# Nanobody variants against a PBS lyase HEAT domain protein

The target was the PBS lyase HEAT domain protein repeat-containing protein from Virgisporangium ochraceum.

Target sequence (possibly a single domain): MQQAIATTLGHLADPRAVGLLGRWRTHPQVQVRWSVCLALTPLAADDADALRHLVELTRDPHPPVRDWAYFGLYQTGQDTAQVRHALIAPDR

Starting nanobody, numbered sequentially: QVQLVESGGGLVQAGGSLRLSCAASGSISSYIITGWYRQAPGKQRELVAAILSSGSTYYADSVKGRFTLSRDNAKNTVYLQMNSLKPEDTAVYYCNVFGEPSYWGQGTQVTVSS

In silico complex, binder last:
């Protein structure tokens, strides 16, 4: 299942996994998008593309995916304008 | 302007319990996430638990099942109930809200003796 693959790719911490995970952030299955959040989280502290993909996932239409993107960004410890803006309560 | 004040830390034997409080002196209703971090001497600060404005909670694997995070909106306070404490839980515990701007509390020491 793509969910298990996403988890494994995050553990490998391979920069090439960021590209695949980024393409899967719009995957039609919610479980895959949720797993992409989890997999991007350990990569996002040191990889700007992984961080950007997590920021984009904070706008996912499905609430659990958004919640895990918020948790992922928070875990990175990144205190930048991009991350702070992503964590503002959306009204749009 | 917000001030976060942690309380409830102390010395406790392994297996014991403590309840930490984080009281906010101003409105934090616009913040999506409130969290508890901890930092042991010589180690990096690590996320322990977090609660979203939605009510969803996250727990680090090392504390899952032992720690419970809750919020009392009327008192503008977040609580961390820590059960089955281990010496490895010894750290300064910090409350944080993350946004524009972020705020940190001063920290409260938790010491777990064997």
């Amino acid at each position: 299942m793509q969910q298990a693959i996403a988890t494994t790719l995050g553990h490998l911490a391979d920069p090439r996994a960021v590209g695949l995970l980024g393409r899967w952030r719009t995957h039609p299955q919610v479980q895959v998008r949720w797993s992409v959040c989890l997999a991007l989280t350990p990569l996002a502290a040191d990889d700007a593309d992984a961080l950007r993909h997590l920021v984009e996932l904070t706008r996912d239409p499905h609430p659990p995916v958004r919640d895990w993107a918020y948790f992922g960004l928070y875990q990175t410890g990144q205190d930048t304008a991009q991350v702070r803006h992503a964590l503002i309560a959306p009204d749009r | 302007q917000v001030q976060l004040v942690e309380s409830g830390g102390g010395l406790v034997q392994a297996g014991g319990s403590l309840r930490l409080s984080c009281a906010a002196s101003g409105s934090i209703s616009s913040y999506i996430i409130t969290g508890w971090y901890r930092q042991a001497p010589g180690k990096q600060r690590e996320l322990v638990a977090a609660i979203l404005s939605s009510g969803s909670t996250y727990y680090a694997d090392s504390v899952k099942g032992r720690f419970t995070l809750s919020r009392d909106n009327a008192k503008n306070t977040v609580y961390l109930q820590m059960n089955s404490l281990k010496p490895e839980d010894t750290a300064v515990y910090y409350c944080n809200v993350f946004g524009e701007p972020s705020y940190w509390g001063q920290g409260t020491q938790v010491t777990v003796s064997s």

All structures and mutational effects described here were computed, and none was measured by experiment.

1. Incorporating I33P+G35K+L52I was predicted to reduce affinity sharply. In the starting design, which served as the baseline, I33 in CDR1 lay against target F71, Y74 and L87, and the backbone of G35 hydrogen-bonded to target Y74. L52 in CDR2 rested on target D67, Y70 and F71. The variant could not be placed reliably on the target. Proline may have distorted CDR1, or lysine crowded target Y74, but the effects were not separated.

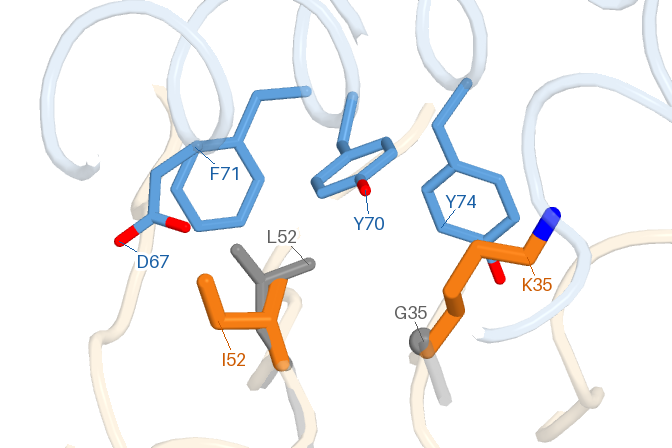
Binder L52I and G35K near target D67, Y70, F71 and Y74, with old side chains in gray, new ones in orange and target residues in blue. Here and below, any dashes link polar atoms that lie close in one sampled model; a bond that most other predictions lack is treated as absent in the text.

2. With S30K+I32H+L52M, the binder was modelled to bind much less avidly. K30 reached target I88 and formed a backbone hydrogen bond with target A89. H32 kept the isoleucine's contacts with target Y70, L87, I88 and A89 and added hydrogen bonds. However, M52 lost target Y70, and binder Y37 lost its hydrogen bond to the backbone of target Y74. The new bonds may not have repaid the cost of burying a polar histidine among largely hydrophobic neighbours.

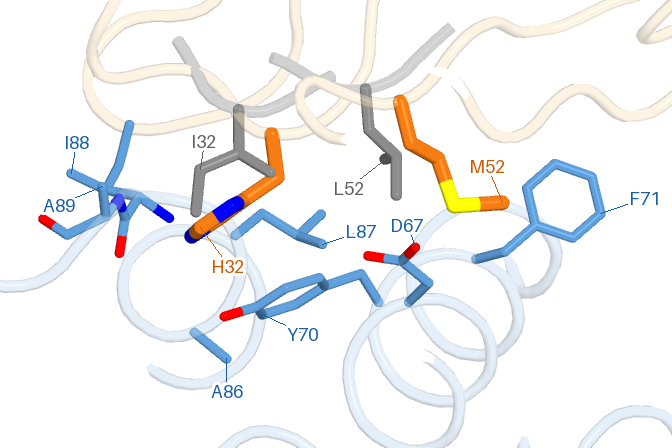
Binder I32H and L52M with target D67, Y70, F71 and A86 to A89.

3. A50S was expected to improve binding, and it entered the baseline. In CDR2, alanine had touched target F71 and Y74, whereas serine touched only Y74. Binder Y37 and N96 also each lost a hydrogen bond with that tyrosine. Serine added a hydroxyl with little extra bulk, but the contacts did not explain the gain.

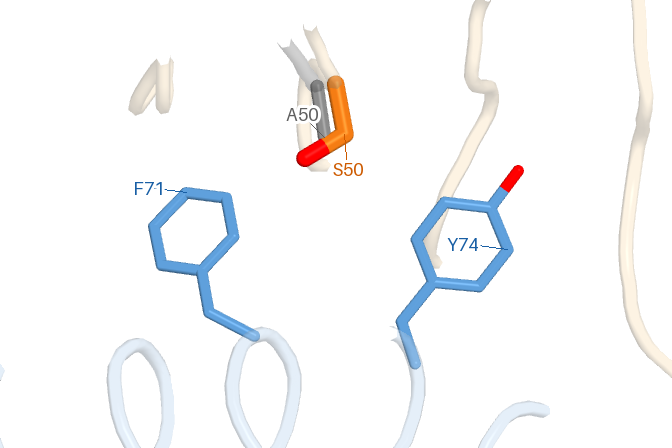
Binder A50S beside target F71 and Y74.

4. Incorporating Y31S+T57Y+F98H greatly reduced predicted affinity. In the baseline, Y31 leaned on target I88, T57 only grazed target F71, and F98 in CDR3 met target Y74, D79, V83, R84 and L87. No dependable complex emerged for the variant. Polar replacements at binder positions 31 and 98 may have given up useful nonpolar packing, although the larger residue at 57 could also have contributed.

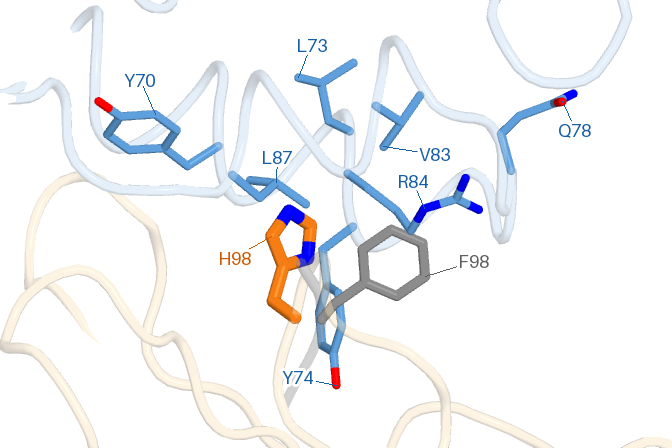
Binder F98H among target Y74, V83, R84 and L87.

5. With S30Y+I33L+S102R, the binder was predicted to hold the target far less tightly. S30 had shared a backbone hydrogen bond with target A89, while S102 lay just within reach of target R84. The variant's binding mode was uncertain. Arginine may have been repelled by target R84, or leucine's different branching may have disturbed the fit that I33 had against target F71, Y74 and L87.

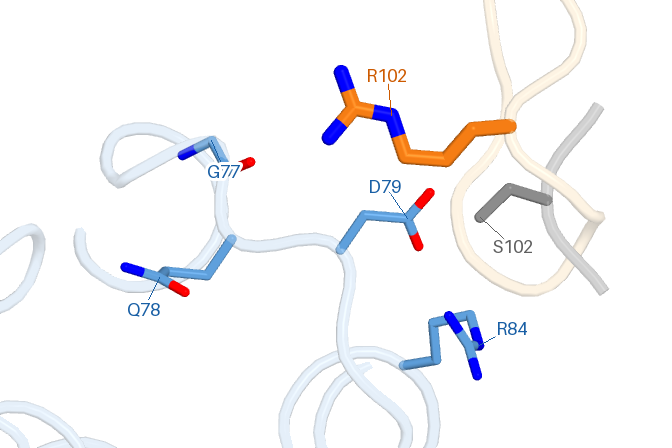
Binder S102R near target Q78, D79 and R84.

6. L52Y was expected to weaken binding severely. Leucine had fitted against the target helix bearing D67, Y70 and F71, and this mutation alone left the binder without a well-defined position. The space beside the helix was probably too tight for a large, rigid ring.

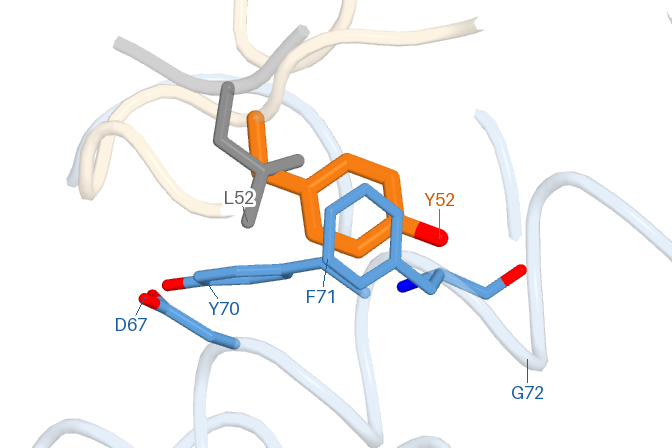
Binder L52Y beside target D67, Y70 and F71.

7. Incorporating I33M caused a large drop in computed affinity. Isoleucine had bridged target F71, Y74 and L87, while methionine yielded no trustworthy arrangement of the two chains. Since both residues are hydrophobic, the site appeared to depend on shape, preferring a compact, beta-branched side chain to a longer, flexible one.

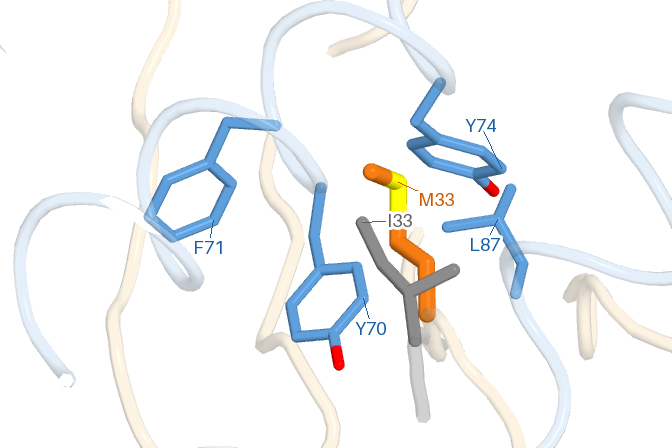
Binder I33M among target Y70, F71, Y74 and L87.

8. With I32L+S50F+Y58Q, the binder was modelled to bind far less avidly. I32 had nestled against target Y70 and L87 to A89, with a backbone hydrogen bond to L87. S50 had touched target Y74, and Y58 had covered target W68, F71 and Q75. The new contacts could not be established. Crowding by phenylalanine and loss of the ring at binder position 58 were both plausible causes, as was the altered shape at 32.

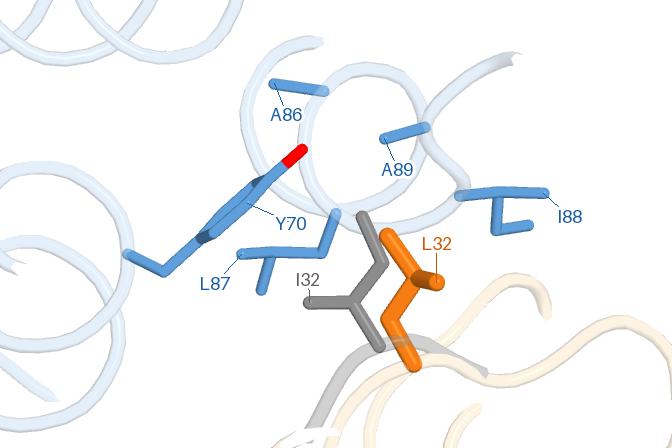
Binder I32L with target Y70, L87, I88 and A89.

9. L52V+Y58W+F98V was expected to improve binding, and all three mutations joined A50S in the baseline. V52 retained the contacts with target D67, Y70 and F71, and W58 those with target W68, F71 and Q75. V98 kept target Y74, R84 and L87 but gave up D79 and V83, while binder S102 gained a hydrogen bond to target D79. Tryptophan may have covered the aromatic patch more fully, and the smaller V98 may have let CDR3 settle differently, but no single mutation could be credited.

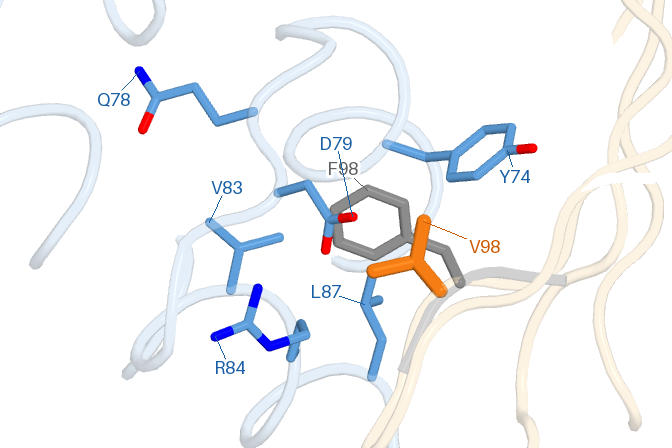
Binder F98V among target Y74, D79, V83, R84 and L87.

10. Incorporating Y31D+I32W+T57Q was predicted to lower affinity steeply. Y31 and I32 had both contacted target I88, with I32 also reaching target Y70, L87 and A89, whereas T57 was peripheral. The variant had no reliable docked structure. A charge beside the nonpolar target I88, or a bulky indole in place of I32, could have disrupted this part of the interface.

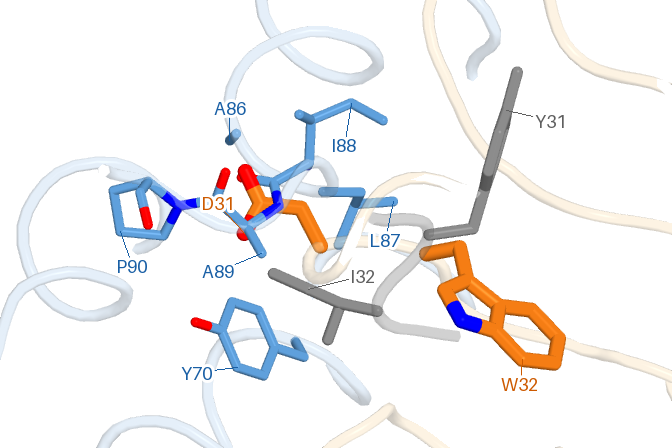
Binder I32W and Y31D near target Y70 and A86 to P90.

11. With I33N, the binder was computed to bind much more weakly. Asparagine stayed in touch with target Y74 but lost F71 and L87, consistent with a polar amide being ill suited to that hydrophobic patch. Hydrogen bonds from binder S30, E100 and S102 to target A89, H85 and D79, respectively, also disappeared. This suggested that I33 helped to seat both CDR1 and CDR3.

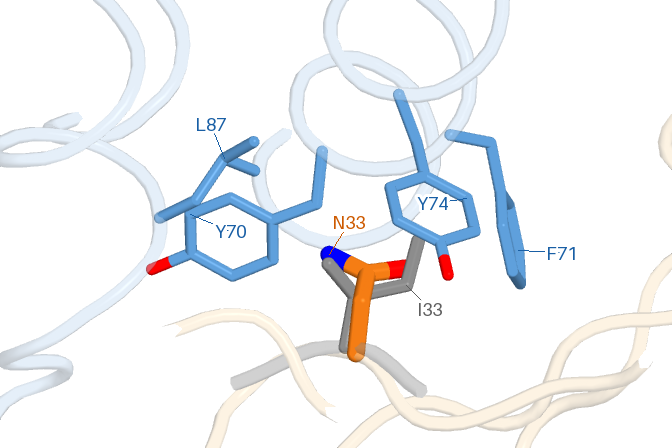
Binder I33N among target Y70, F71, Y74 and L87.

12. Y31F was expected to weaken binding greatly. Tyrosine had rested on target I88, and removing just its hydroxyl left no credible model of the complex. That hydroxyl had shown no hydrogen bond to the target, so the contacts did not account for the loss.

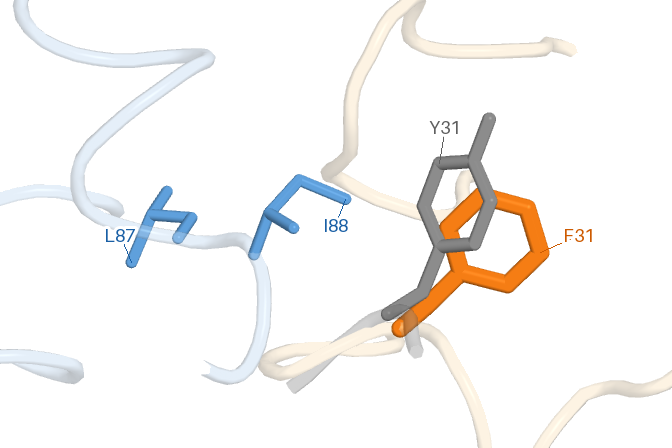
Binder Y31F beside target L87 and I88.

13. Incorporating I32Y reduced predicted affinity by a wide margin. Isoleucine had engaged target Y70, L87, I88 and A89, including the backbone hydrogen bond to L87, but tyrosine made no lasting contact. Binder S30 also lost its bond to target A89, and binder E100 parted from target H85. The ring was probably too large for the site and displaced its neighbours.

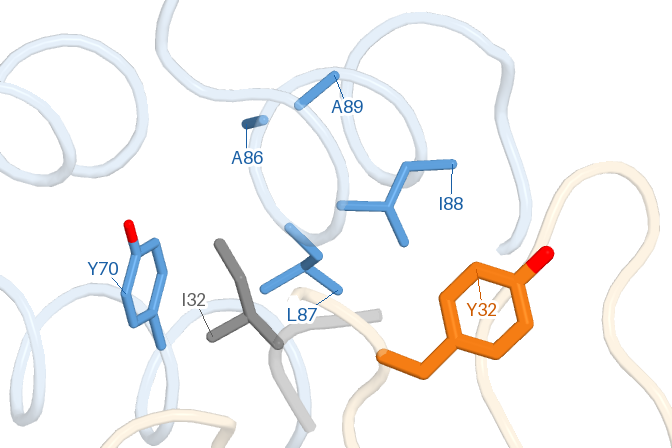
Binder I32Y with target Y70, L87, I88 and A89.

14. With Y31W+V52I+S54F, the binder was predicted to bind far less avidly. In the baseline, S54 hydrogen-bonded to target D67, V52 sat against the same helix, and Y31 met target I88. The variant's placement was unresolved. A phenylalanine side chain could not have replaced serine's hydrogen bond, but all three mutations added bulk and any could have contributed.

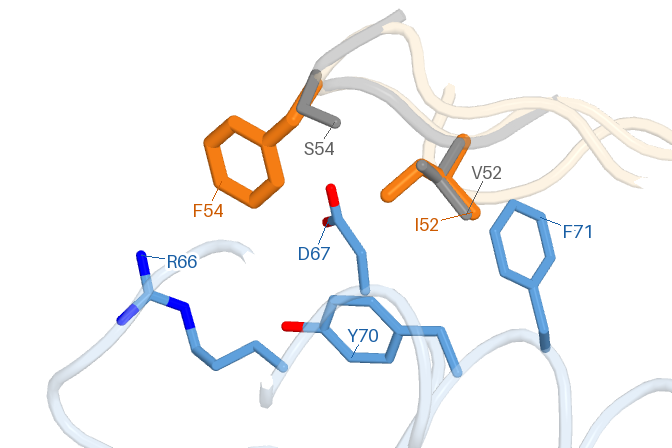
Binder V52I and S54F near target R66, D67, Y70 and F71.

15. W58F was expected to weaken binding. Phenylalanine touched the same target residues as tryptophan, namely W68, F71 and Q75. With the partners unchanged, the likely difference was that the smaller ring covered less of their surface.

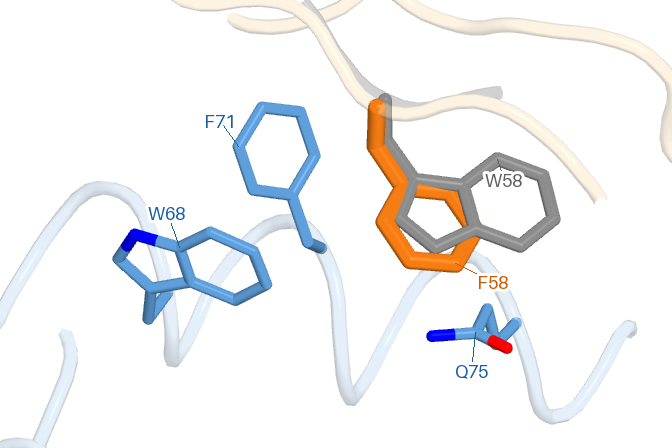
Binder W58F beside target W68, F71 and Q75.

16. Incorporating S50R was predicted to cut affinity drastically. Serine had sat against target Y74, and arginine gave no convincing bound structure. A long, charged side chain probably could not be accommodated where alanine and serine had both fitted.

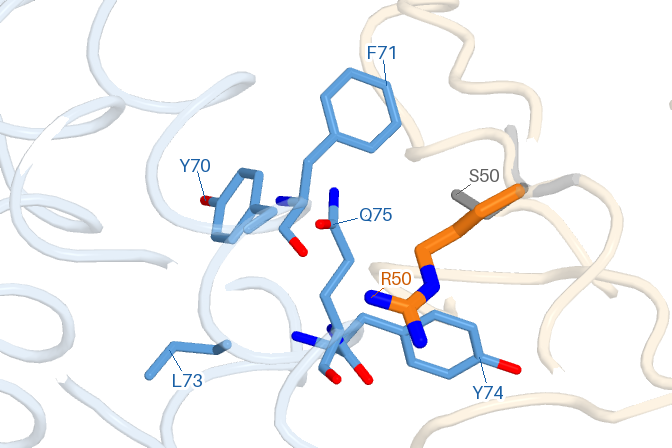
Binder S50R among target F71, Y74 and Q75.

The best design carried A50S+L52V+Y58W+F98V. It was predicted to bind far better than the starting nanobody, and its interface was modelled with confidence.

Final sequence: QVQLVESGGGLVQAGGSLRLSCAASGSISSYIITGWYRQAPGKQRELVASIVSSGSTWYADSVKGRFTLSRDNAKNTVYLQMNSLKPEDTAVYYCNVVGEPSYWGQGTQVTVSS

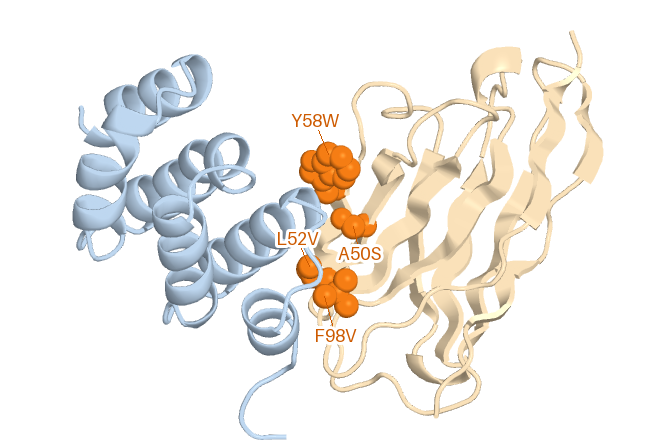
The final complex, with the target in pale blue, the binder in pale orange and the side chains changed by A50S+L52V+Y58W+F98V as orange spheres.

Overall, the predictions favored a closely fitted, largely hydrophobic surface over target Y70, F71, Y74, L87 and I88. Isoleucine was preferred at binder positions 32 and 33, and tyrosine at 31. Target Y74 was surrounded by binder I33, Y37, L47, S50 and V98, with hydrogen bonds from G35 and N96. The models favored a small serine at binder position 50, a broad tryptophan at 58 against target W68 and F71, and compact valines at 52 and 98, though the valines were only introduced together with W58.

Polar contacts completed the favored interface: binder S54 and S56 to target D67, binder E100 to target H85, binder S102 to target D79, and the CDR1 backbone to target L87 and A89. The predictions argued against large side chains at binder positions 32, 50 and 52, a polar or more flexible one at 33, and phenylalanine at 31 or 58. Extra hydrogen bonds did not in themselves ensure better predicted binding.